Designing a helical minibinder for a bacterial phosphoesterase

The site on this bacterial phosphoesterase poses a problem of mixed chemistry. Phenylalanine, leucine and proline side chains lie close to charged groups and exposed backbone, spread over short helices and loops. A binder has to cover the nonpolar surface without leaving nearby polar groups stranded, away from both water and a partner. All structures and all changes in binding described here come from computation, not experiment.

The target sequence is: MRRGRPPSRGELRPGTRGPRVPRRGGSHPVRVAILSDTHGRLVPDVFRHLEGVDQIVHAGDIGPPDLLPELRALAPVTAVWGNSDGLAMRAEVPEVARRVWEGHTIVILHGHQAGMPTPEAVAKMYPDAHLVVFGHTHEPVIERVGPVLAVNPGSCTAPRSGPHPTLVLADIDEQGIRTTLIELVP

The starting binder, 64 residues forming two helices, is: MSESELEELLRELDELYRIMMRILRRRKKKGGMTREDIKGLFRALRRQFRYLLDRYRERERRRR

The predicted pose of the binder on its target:
């Protein structure tokens, strides 16, 4: 590997003449809405961002049990319980959830298991995941730690002297995971 | 005065309803919608109506 200036581009690019292999079936990106720490509230602006979503992920501290059926009406839900969820919620959803979408492993946990979780801490807990979703801190963060993308969507609740309410949208396809932090209108 | 606030509330409810109906229609087109999903939708609408109404009542209190 040398050269400040690469050779001239006079060489033809190989790989143009093999048969075009069509993608089999409608391999669409999976659009995932990632929420956390709702504590029994969803600001109405959340629903504007759920349009076109294929999956909902909720990283815990859900609040009343009725919130899950409300979300499930809109899309399939993967949810975990958080440290402030009661026994009824803990009986309905697991402590840690695992999904594979488009060949990518996604792990969801609330993060209280690590105290005040950081991207580094949750990535260390699940080094084989492509995406780790967590919550607990109410602070949105999207950070890559080695091969792991660590995402905290923040809280969907109306702020009370804190940051703006947030969620994250993730588009997952066979090539990767793209994320967008959404600041919600309260 | 409360008439213009009522009109804004109704517009917000209409917008929310239209968004939720678009989501529902897309989900119905994909199949798999159950009776429980329909109940969940009504619960979601009820919760959001209460949220907007409470916000309206809160604004009224602050005018005093």
């Amino acid at each position: 590997m040398r050269r400040g200036r690469p050779p001239s581009r006079g060489e033809l690019r190989p790989g143009t003449r093999g048969p075009r292999v069509p993608r089999r079936g409608g391999s669409h990106p999976v659009r995932v809405a990632i929420l956390s720490d709702t504590h029994g509230r969803l600001v109405p602006d959340v629903f504007r961002h759920l349009e076109g979503v294929d999956q909902i992920v909720h990283a815990g501290d859900i609040g009343p049990p009725d919130l899950l059926p409300e979300l499930r009406a809109l899309a399939p839900v993967t949810a975990v319980w958080g440290n402030s969820d009661g026994l009824a919620m803990r009986a309905e959803v697991p402590e840690v959830a695992r999904r594979v979408w488009e060949g990518h492993t996604i792990v969801i946990l609330h993060g209280h298991q690590a105290g005040m979780p950081t991207p580094e801490a949750v990535a260390k807990m699940y080094p084989d995941a492509h995406l780790v979703v967590f919550g607990h801190t109410h602070e949105p963060v999207i950070e890559r730690v080695g091969p792991v993308l660590a995402v905290n969507p923040g809280s969907c609740t109306a702020p009370r002297s804190g940051p703006h309410p947030t969620l994250v949208l993730a588009d997952i396809d066979e090539q990767g995971i793209r994320t967008t932090l959404i600041e919600l209108v309260p | 005065m409360s008439e213009s606030e009522l009109e804004e509330l109704l517009r917000e409810l209409d917008e929310l309803y239209r968004i939720m109906m678009r989501i529902l229609r897309r989900r119905k087109k994909k199949g798999g919608m159950t009776r429980e999903d329909i109940k969940g939708l009504f619960r979601a609408l009820r919760r959001q109506f209460r949220y907007l109404l409470d916000r309206y009542r809160e604004r009224e209190r602050r005018r005093r």

Each trial mutates the binder and compares the result with the best design so far, which is the starting design until another replaces it.

1. What does Asp37→Ile do in the binder's second helix, where the aspartate rests against the target's Ala73? It is predicted to weaken binding greatly, and the complex can no longer be modelled reliably. The lost contact hardly explains this. The aspartate lies near the start of its helix and may help to shape the binder there.

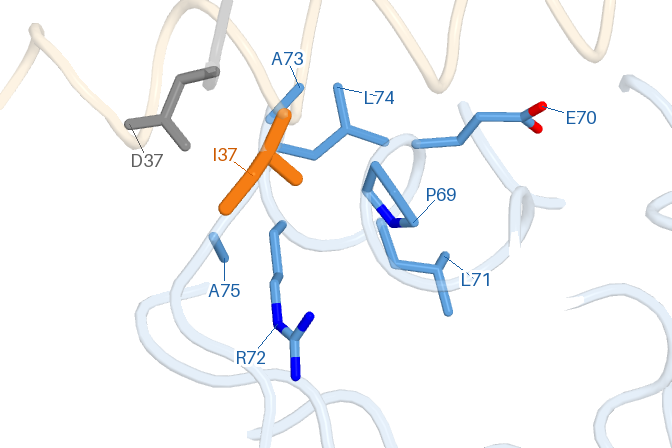
Asp37→Ile laid onto the earlier pose near the target's Ala73, with the old side chain gray, the new one orange and target residues blue. Throughout, dashed lines are the polar contacts of just the one model drawn; the description keeps to bonds found in a majority of the models.

2. How does Met20→Glu fare in the first helix, where the methionine lies against the target's Phe47? Predicted affinity decreases sharply, with no dependable placement of the binder. A likely reason is that glutamate must shed water to sit against an aromatic face, which offers its charge nothing in return.

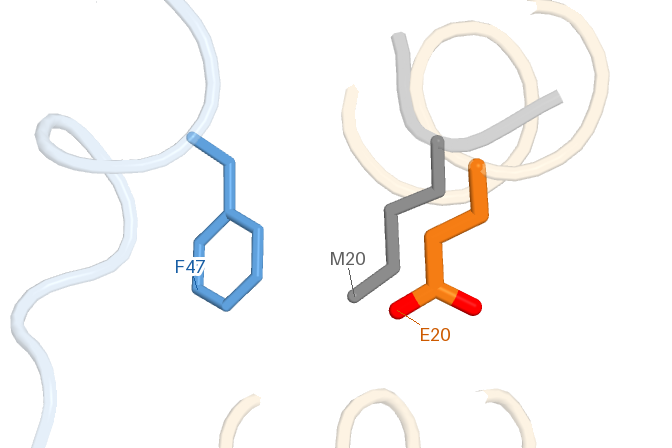
Met20→Glu beside the target's Phe47.

3. What follows from Arg26→His, at a first-helix position that touches the target's Gly52 and forms a salt bridge with its Asp54? The mutation is predicted to diminish binding. Histidine keeps the Gly52 contact and hydrogen-bonds to Asp54, while the binder's Tyr51 gains a contact with the target's Val43. A shorter, mostly uncharged side chain probably gives Asp54 a weaker partner than arginine does.

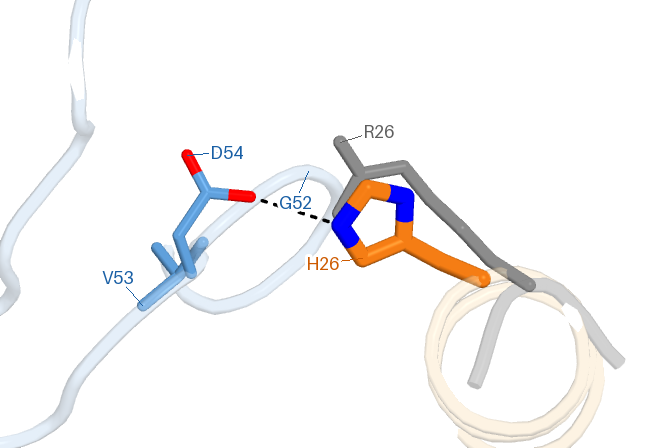
Arg26→His with the target's Gly52, Val53 and Asp54.

4. What is the effect of Tyr51→Phe, which takes the hydroxyl off a second-helix ring lying against the target's Arg41 and Pro44? The variant comes out behind in the prediction. Phenylalanine keeps both contacts and adds the target's Val43, so the contacts do not explain the loss. The hydroxyl may simply suit this partly polar edge of the site.

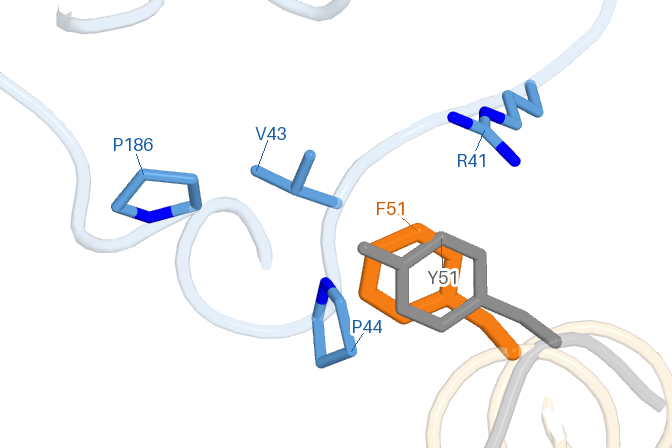
Tyr51→Phe with the target's Arg41, Val43, Pro44 and Pro186.

5. What happens when Ile23→Arg and Arg47→His are made together? In the first helix, Ile23 touches the target's Glu51 and Leu74, and in the second, Arg47 forms a salt bridge with the target's Glu70. The pair is predicted to be strongly deleterious, leaving the binding arrangement uncertain. It alters both a nonpolar contact and a charge pair, and this trial cannot say which matters more.

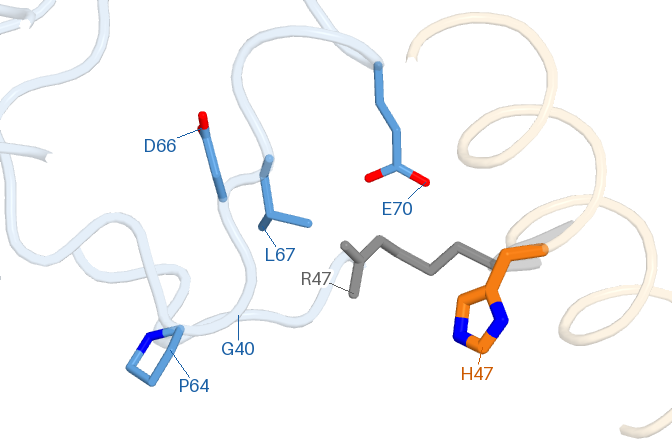
Arg47→His, one of the two mutations, near the target's Asp66, Leu67 and Glu70.

6. How does the binder respond to Arg26→Leu with Ala44→Gly? Arg26 pairs with the target's Asp54, and Ala44, in the second helix, sits against the target's Glu70. Predicted affinity falls steeply, and no trustworthy complex emerges. Leucine cannot form the salt bridge, while glycine removes a methyl group and tends to loosen helices, so either or both could be responsible.

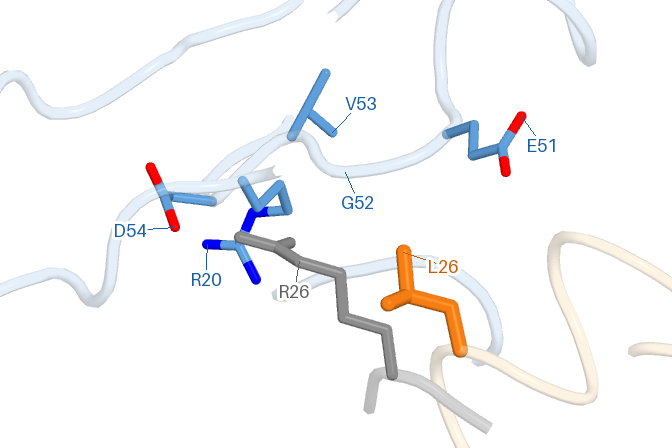
Arg26→Leu, one of the two mutations, near the target's Glu51, Gly52 and Asp54.

7. What comes of combining Arg22→His with Arg55→Ser? Arg22, in the first helix, forms a salt bridge with the target's Glu51, whereas Arg55, late in the second, only grazes the target's Pro186. The combination is predicted to weaken binding severely, and the binder's position becomes unclear. Losing the salt bridge is a plausible cause, but the two mutations are not separated.

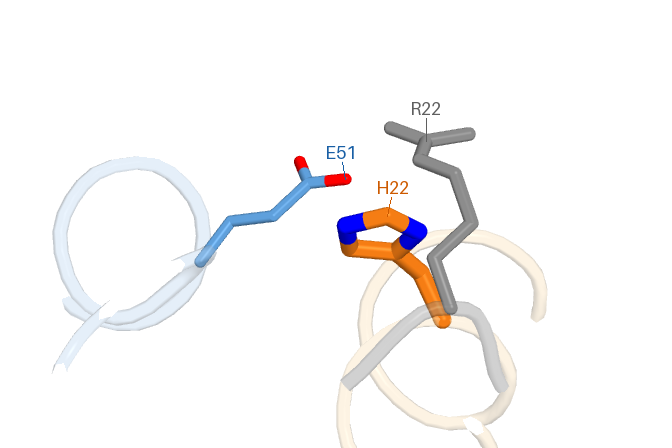
Arg22→His, one of the two mutations, laid onto the earlier pose beside the target's Glu51.

8. What do Ile23→Glu and Asp37→Leu do as a pair? The isoleucine touches the target's Glu51 and Leu74, and the aspartate its Ala73. The variant comes out far behind in the prediction, without a reliable bound structure. Glutamate would put a negative charge beside both an acid and a leucine, which looks unfavorable, although its share of the loss is unknown.

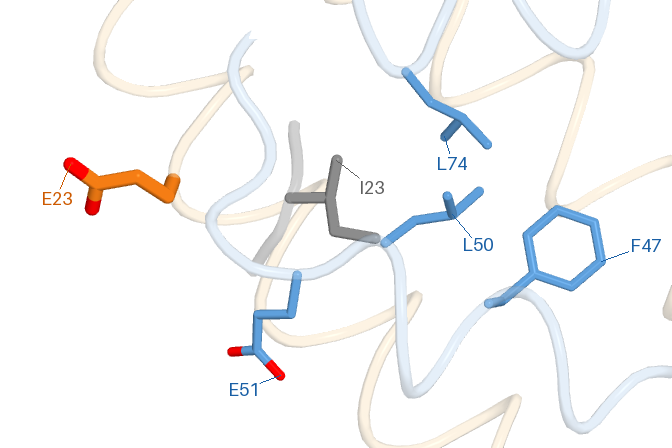
Ile23→Glu, one of the two mutations, laid onto the earlier pose among the target's Phe47, Leu50, Glu51 and Leu74.

9. And what does Asp37→Leu do by itself, next to the target's Ala73? It is predicted to diminish binding drastically, again with no settled complex. This mutation alone could account for trial 8, which therefore says little about Glu23. Leucine favors helices more than isoleucine does, yet both fare badly, suggesting that the aspartate's charge or hydrogen bonding is what is missed.

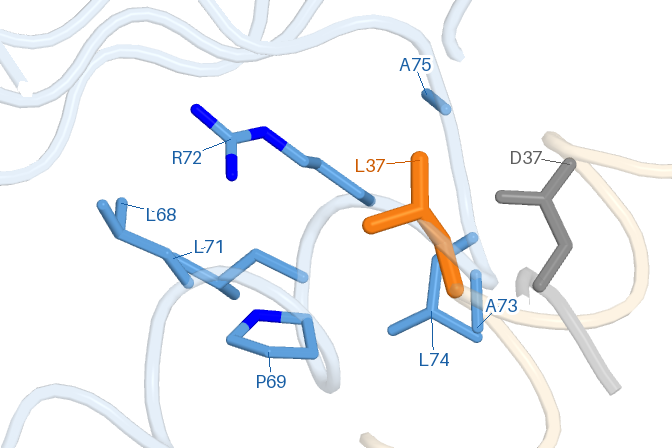
Asp37→Leu laid onto the earlier pose near the target's Arg72, Ala73 and Leu74.

10. How does Leu52→Lys affect a second-helix position that meets the target's Pro44? Predicted affinity decreases heavily, and the model cannot place the binder with confidence. Proline presents a nonpolar ring, so a branched hydrocarbon probably suits it better than a flexible side chain ending in a charge.

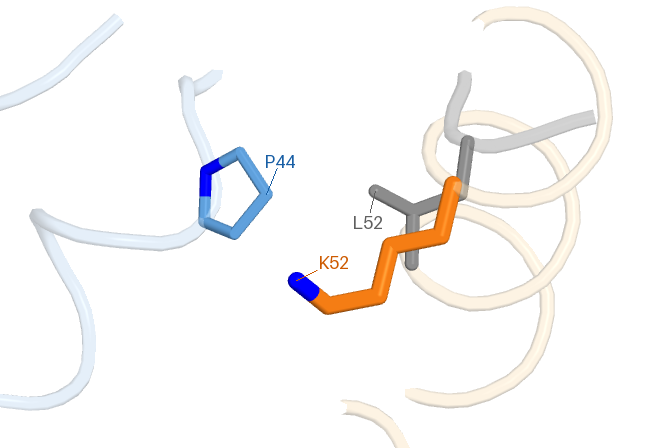
Leu52→Lys beside the target's Pro44.

11. What results from Ser4→Glu together with Arg47→His? Ser4, early in the first helix, has no lasting contact with the target, while Arg47 forms the salt bridge to the target's Glu70. The pair is predicted to strengthen binding, and this variant becomes the best design so far. His47 hydrogen-bonds to Glu70, and the binder's Met20 gains a contact with the target's Leu74. The compact histidine may let the helices settle closer, and Glu4, still away from the target, may stabilize the start of its helix. Neither can be credited alone, but His47 is evidently tolerated here, which casts suspicion on Arg23 in trial 5.

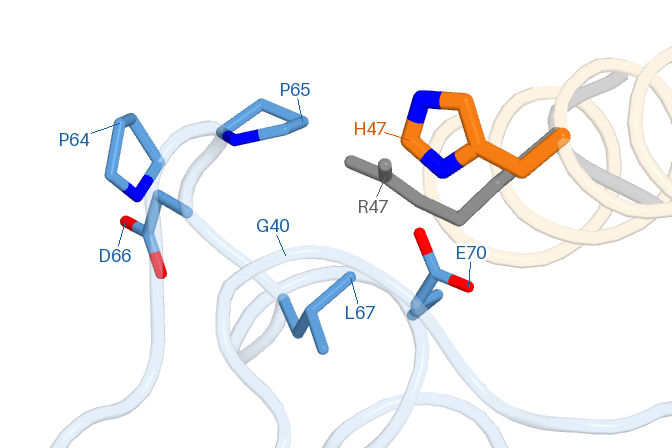
Arg47→His, one of the two mutations, with the target's Pro65, Asp66, Leu67 and Glu70.

12. What does Arg55→Glu do, now that this arginine hydrogen-bonds to the backbone of the target's Pro186? The charge reversal is predicted to be deleterious. Glu55 makes no lasting target contact, and the binder's Met20 loses the target's Leu74, although the binder's Arg27 gains a contact with the target's Ala73. The loss may arise because glutamate cannot donate a hydrogen bond, and its charge is ill suited to the end of the target chain.

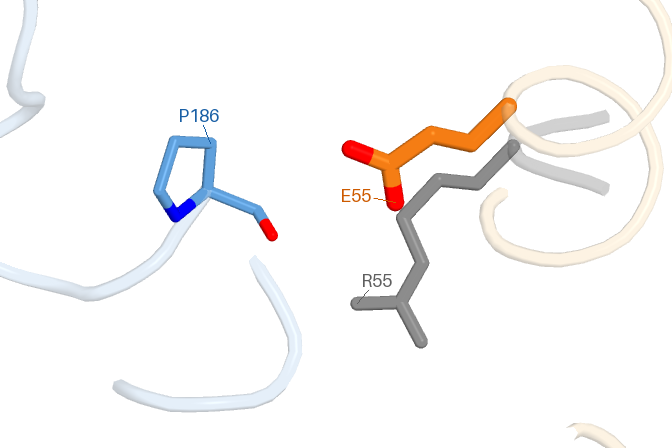
Arg55→Glu near the target's Pro186.

13. How does Leu16→Ile fare, at a first-helix position touching the target's Pro44 and Phe47? It is predicted to boost binding and is carried forward with Glu4 and His47 in the best design so far. Isoleucine touches the same two residues, while the binder's Gln48 loses its contact with the target's Pro44. These contacts do not explain the gain, but branching closer to the backbone may fit the two rings better.

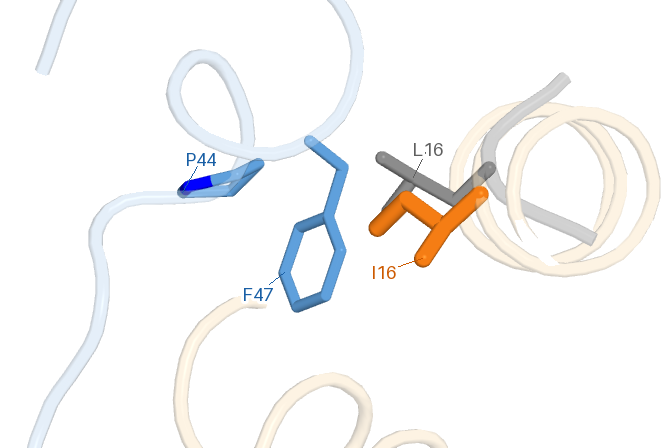
Leu16→Ile with the target's Pro44 and Phe47.

14. What happens with Ile23→Arg and Phe42→Glu? Ile23 now lies against the target's Leu50, Glu51 and Leu74, while Phe42, in the second helix, has no steady partner on the target. The pair is predicted to be roughly neutral and is not kept. Arg23 hydrogen-bonds to the backbone of Leu74 and touches that residue and the target's Ala75. The binder's Lys39 gains the target's Pro69, but its Met20, Arg27 and Arg43 lose their links to the target's Leu74, Ala75 and Asp66, respectively. Gains and losses appear to cancel.

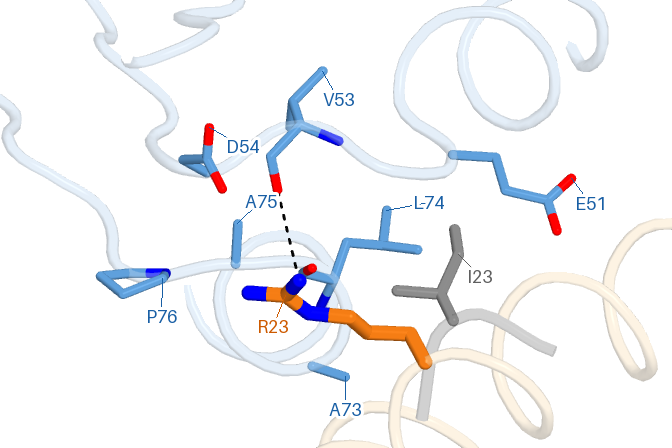
Ile23→Arg, one of the two mutations, near the target's Glu51, Leu74, Ala75 and Pro76.

15. What does Ile23→Arg do alone, replacing the same contacts with the target's Leu50, Glu51 and Leu74? Predicted affinity decreases. Arginine still touches Leu74 and bonds to its backbone, but gives up Leu50 and Glu51, and the binder's Arg27 loses the target's Ala75. The hydrogen bond apparently does not repay the lost nonpolar fit. By comparison, Glu42 seems to offset this cost in trial 14, presumably indirectly, since it makes no steady target contact.

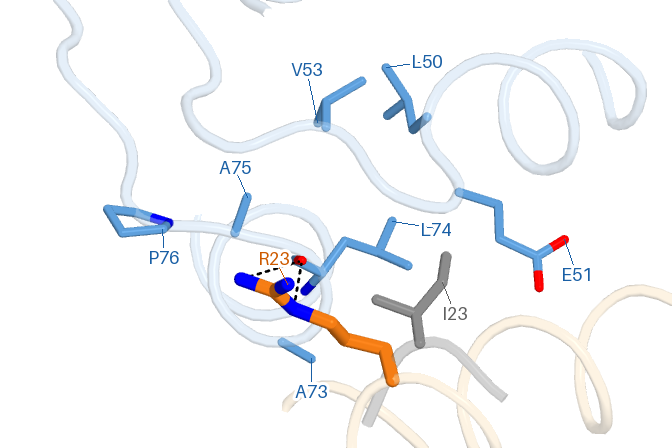
Ile23→Arg near the target's Leu50, Glu51, Leu74 and Ala75.

16. How does Asp37→Ile behave in the current design, where the aspartate only brushes the target's Ala73? It is predicted to weaken binding greatly, with no credible complex, as in trial 1. So large a loss from so marginal a contact supports a role for Asp37 within the binder itself.

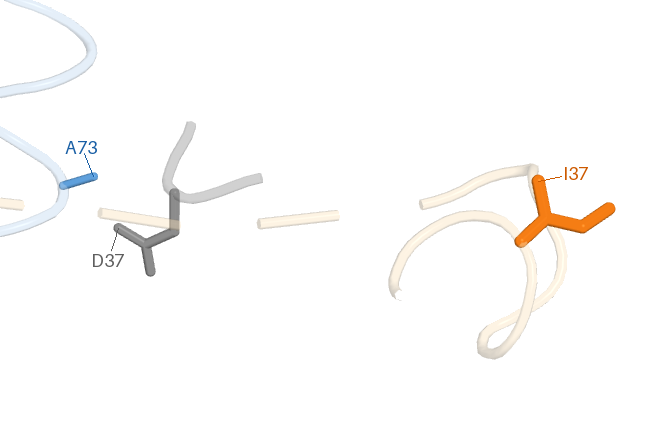
Asp37→Ile laid onto the earlier pose beside the target's Ala73.

17. What is the joint effect of Met20→Ile and Ile23→Arg? Met20 spans the target's Phe47 and Leu74, and Ile23 meets its Leu50, Glu51 and Leu74. The variant comes out far behind in the prediction, and its binding mode is unresolved. The loss exceeds that from Arg23 alone, so Ile20 seems to add harm in this setting, perhaps because it lacks methionine's reach and flexibility.

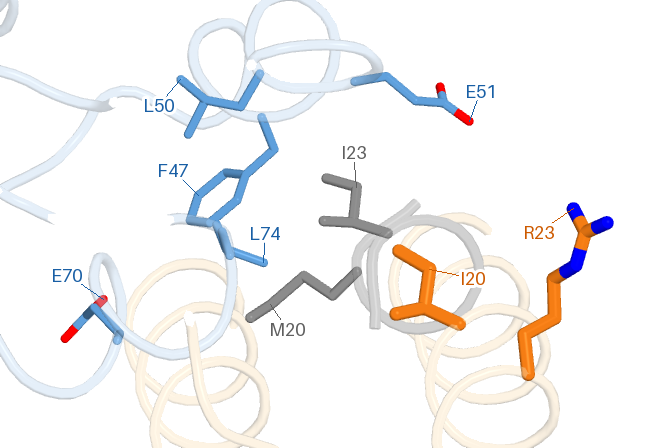
Met20→Ile and Ile23→Arg laid onto the earlier pose near the target's Phe47, Leu50, Glu51 and Leu74.

18. What do Asp14→Leu, in the first helix, and Lys30→Glu, in the connecting loop, do at positions with no lasting target contact? Predicted affinity is essentially unchanged, and neither mutation is kept. The new side chains also stay clear of the target, which probably explains why the pair is tolerated.

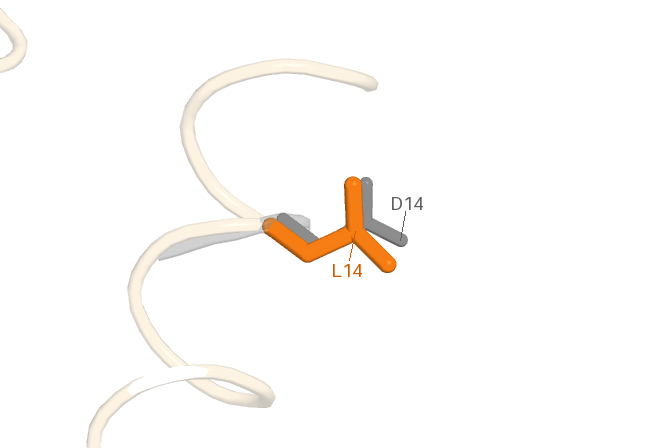
Asp14→Leu, one of the two mutations, with no target residue close enough to be drawn.

The best design overall comes from trial 13 and carries Ser4→Glu, Leu16→Ile and Arg47→His. It is predicted to bind far more strongly than the starting design, through a confidently modelled interface.

Its sequence is: MSEEELEELLRELDEIYRIMMRILRRRKKKGGMTREDIKGLFRALRHQFRYLLDRYRERERRRR

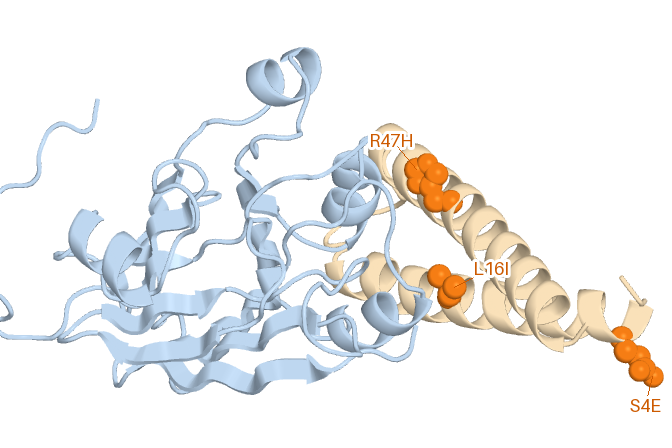
The final complex, with the target pale blue, the binder pale orange and the side chains that differ from the start as orange spheres.

For this target, the predictions favor a well-fitted nonpolar center. The binder's Ile16, Met20 and Ile23 cover the target's Pro44, Phe47, Leu50 and Leu74, with isoleucine preferred to leucine at 16 and flexible methionine at 20. The binder's Ile19, Leu24 and small Ala44 add to this surface, though none is tested alone. On the second helix, tyrosine is favored over phenylalanine at 51, and leucine over lysine at 52.

Around that center, the predictions favor hydrogen-bond donors and positive charge facing the target's acids and backbone. The binder's Arg22 pairs with the target's Glu51, and its His47, introduced together with Glu4, bonds to the target's Glu70. Its Arg27, Arg43 and Gln48, never mutated, bond to target backbone. Arginine also does better than the replacements tried at binder positions 26 and 55, although neither is a steady contact in the final model.

The changes to avoid, by these predictions, are charged side chains at binder positions 20 and 52 and generally 23, an acid at 55, and nonpolar replacements for Asp37, which appears to matter far more than its contacts suggest.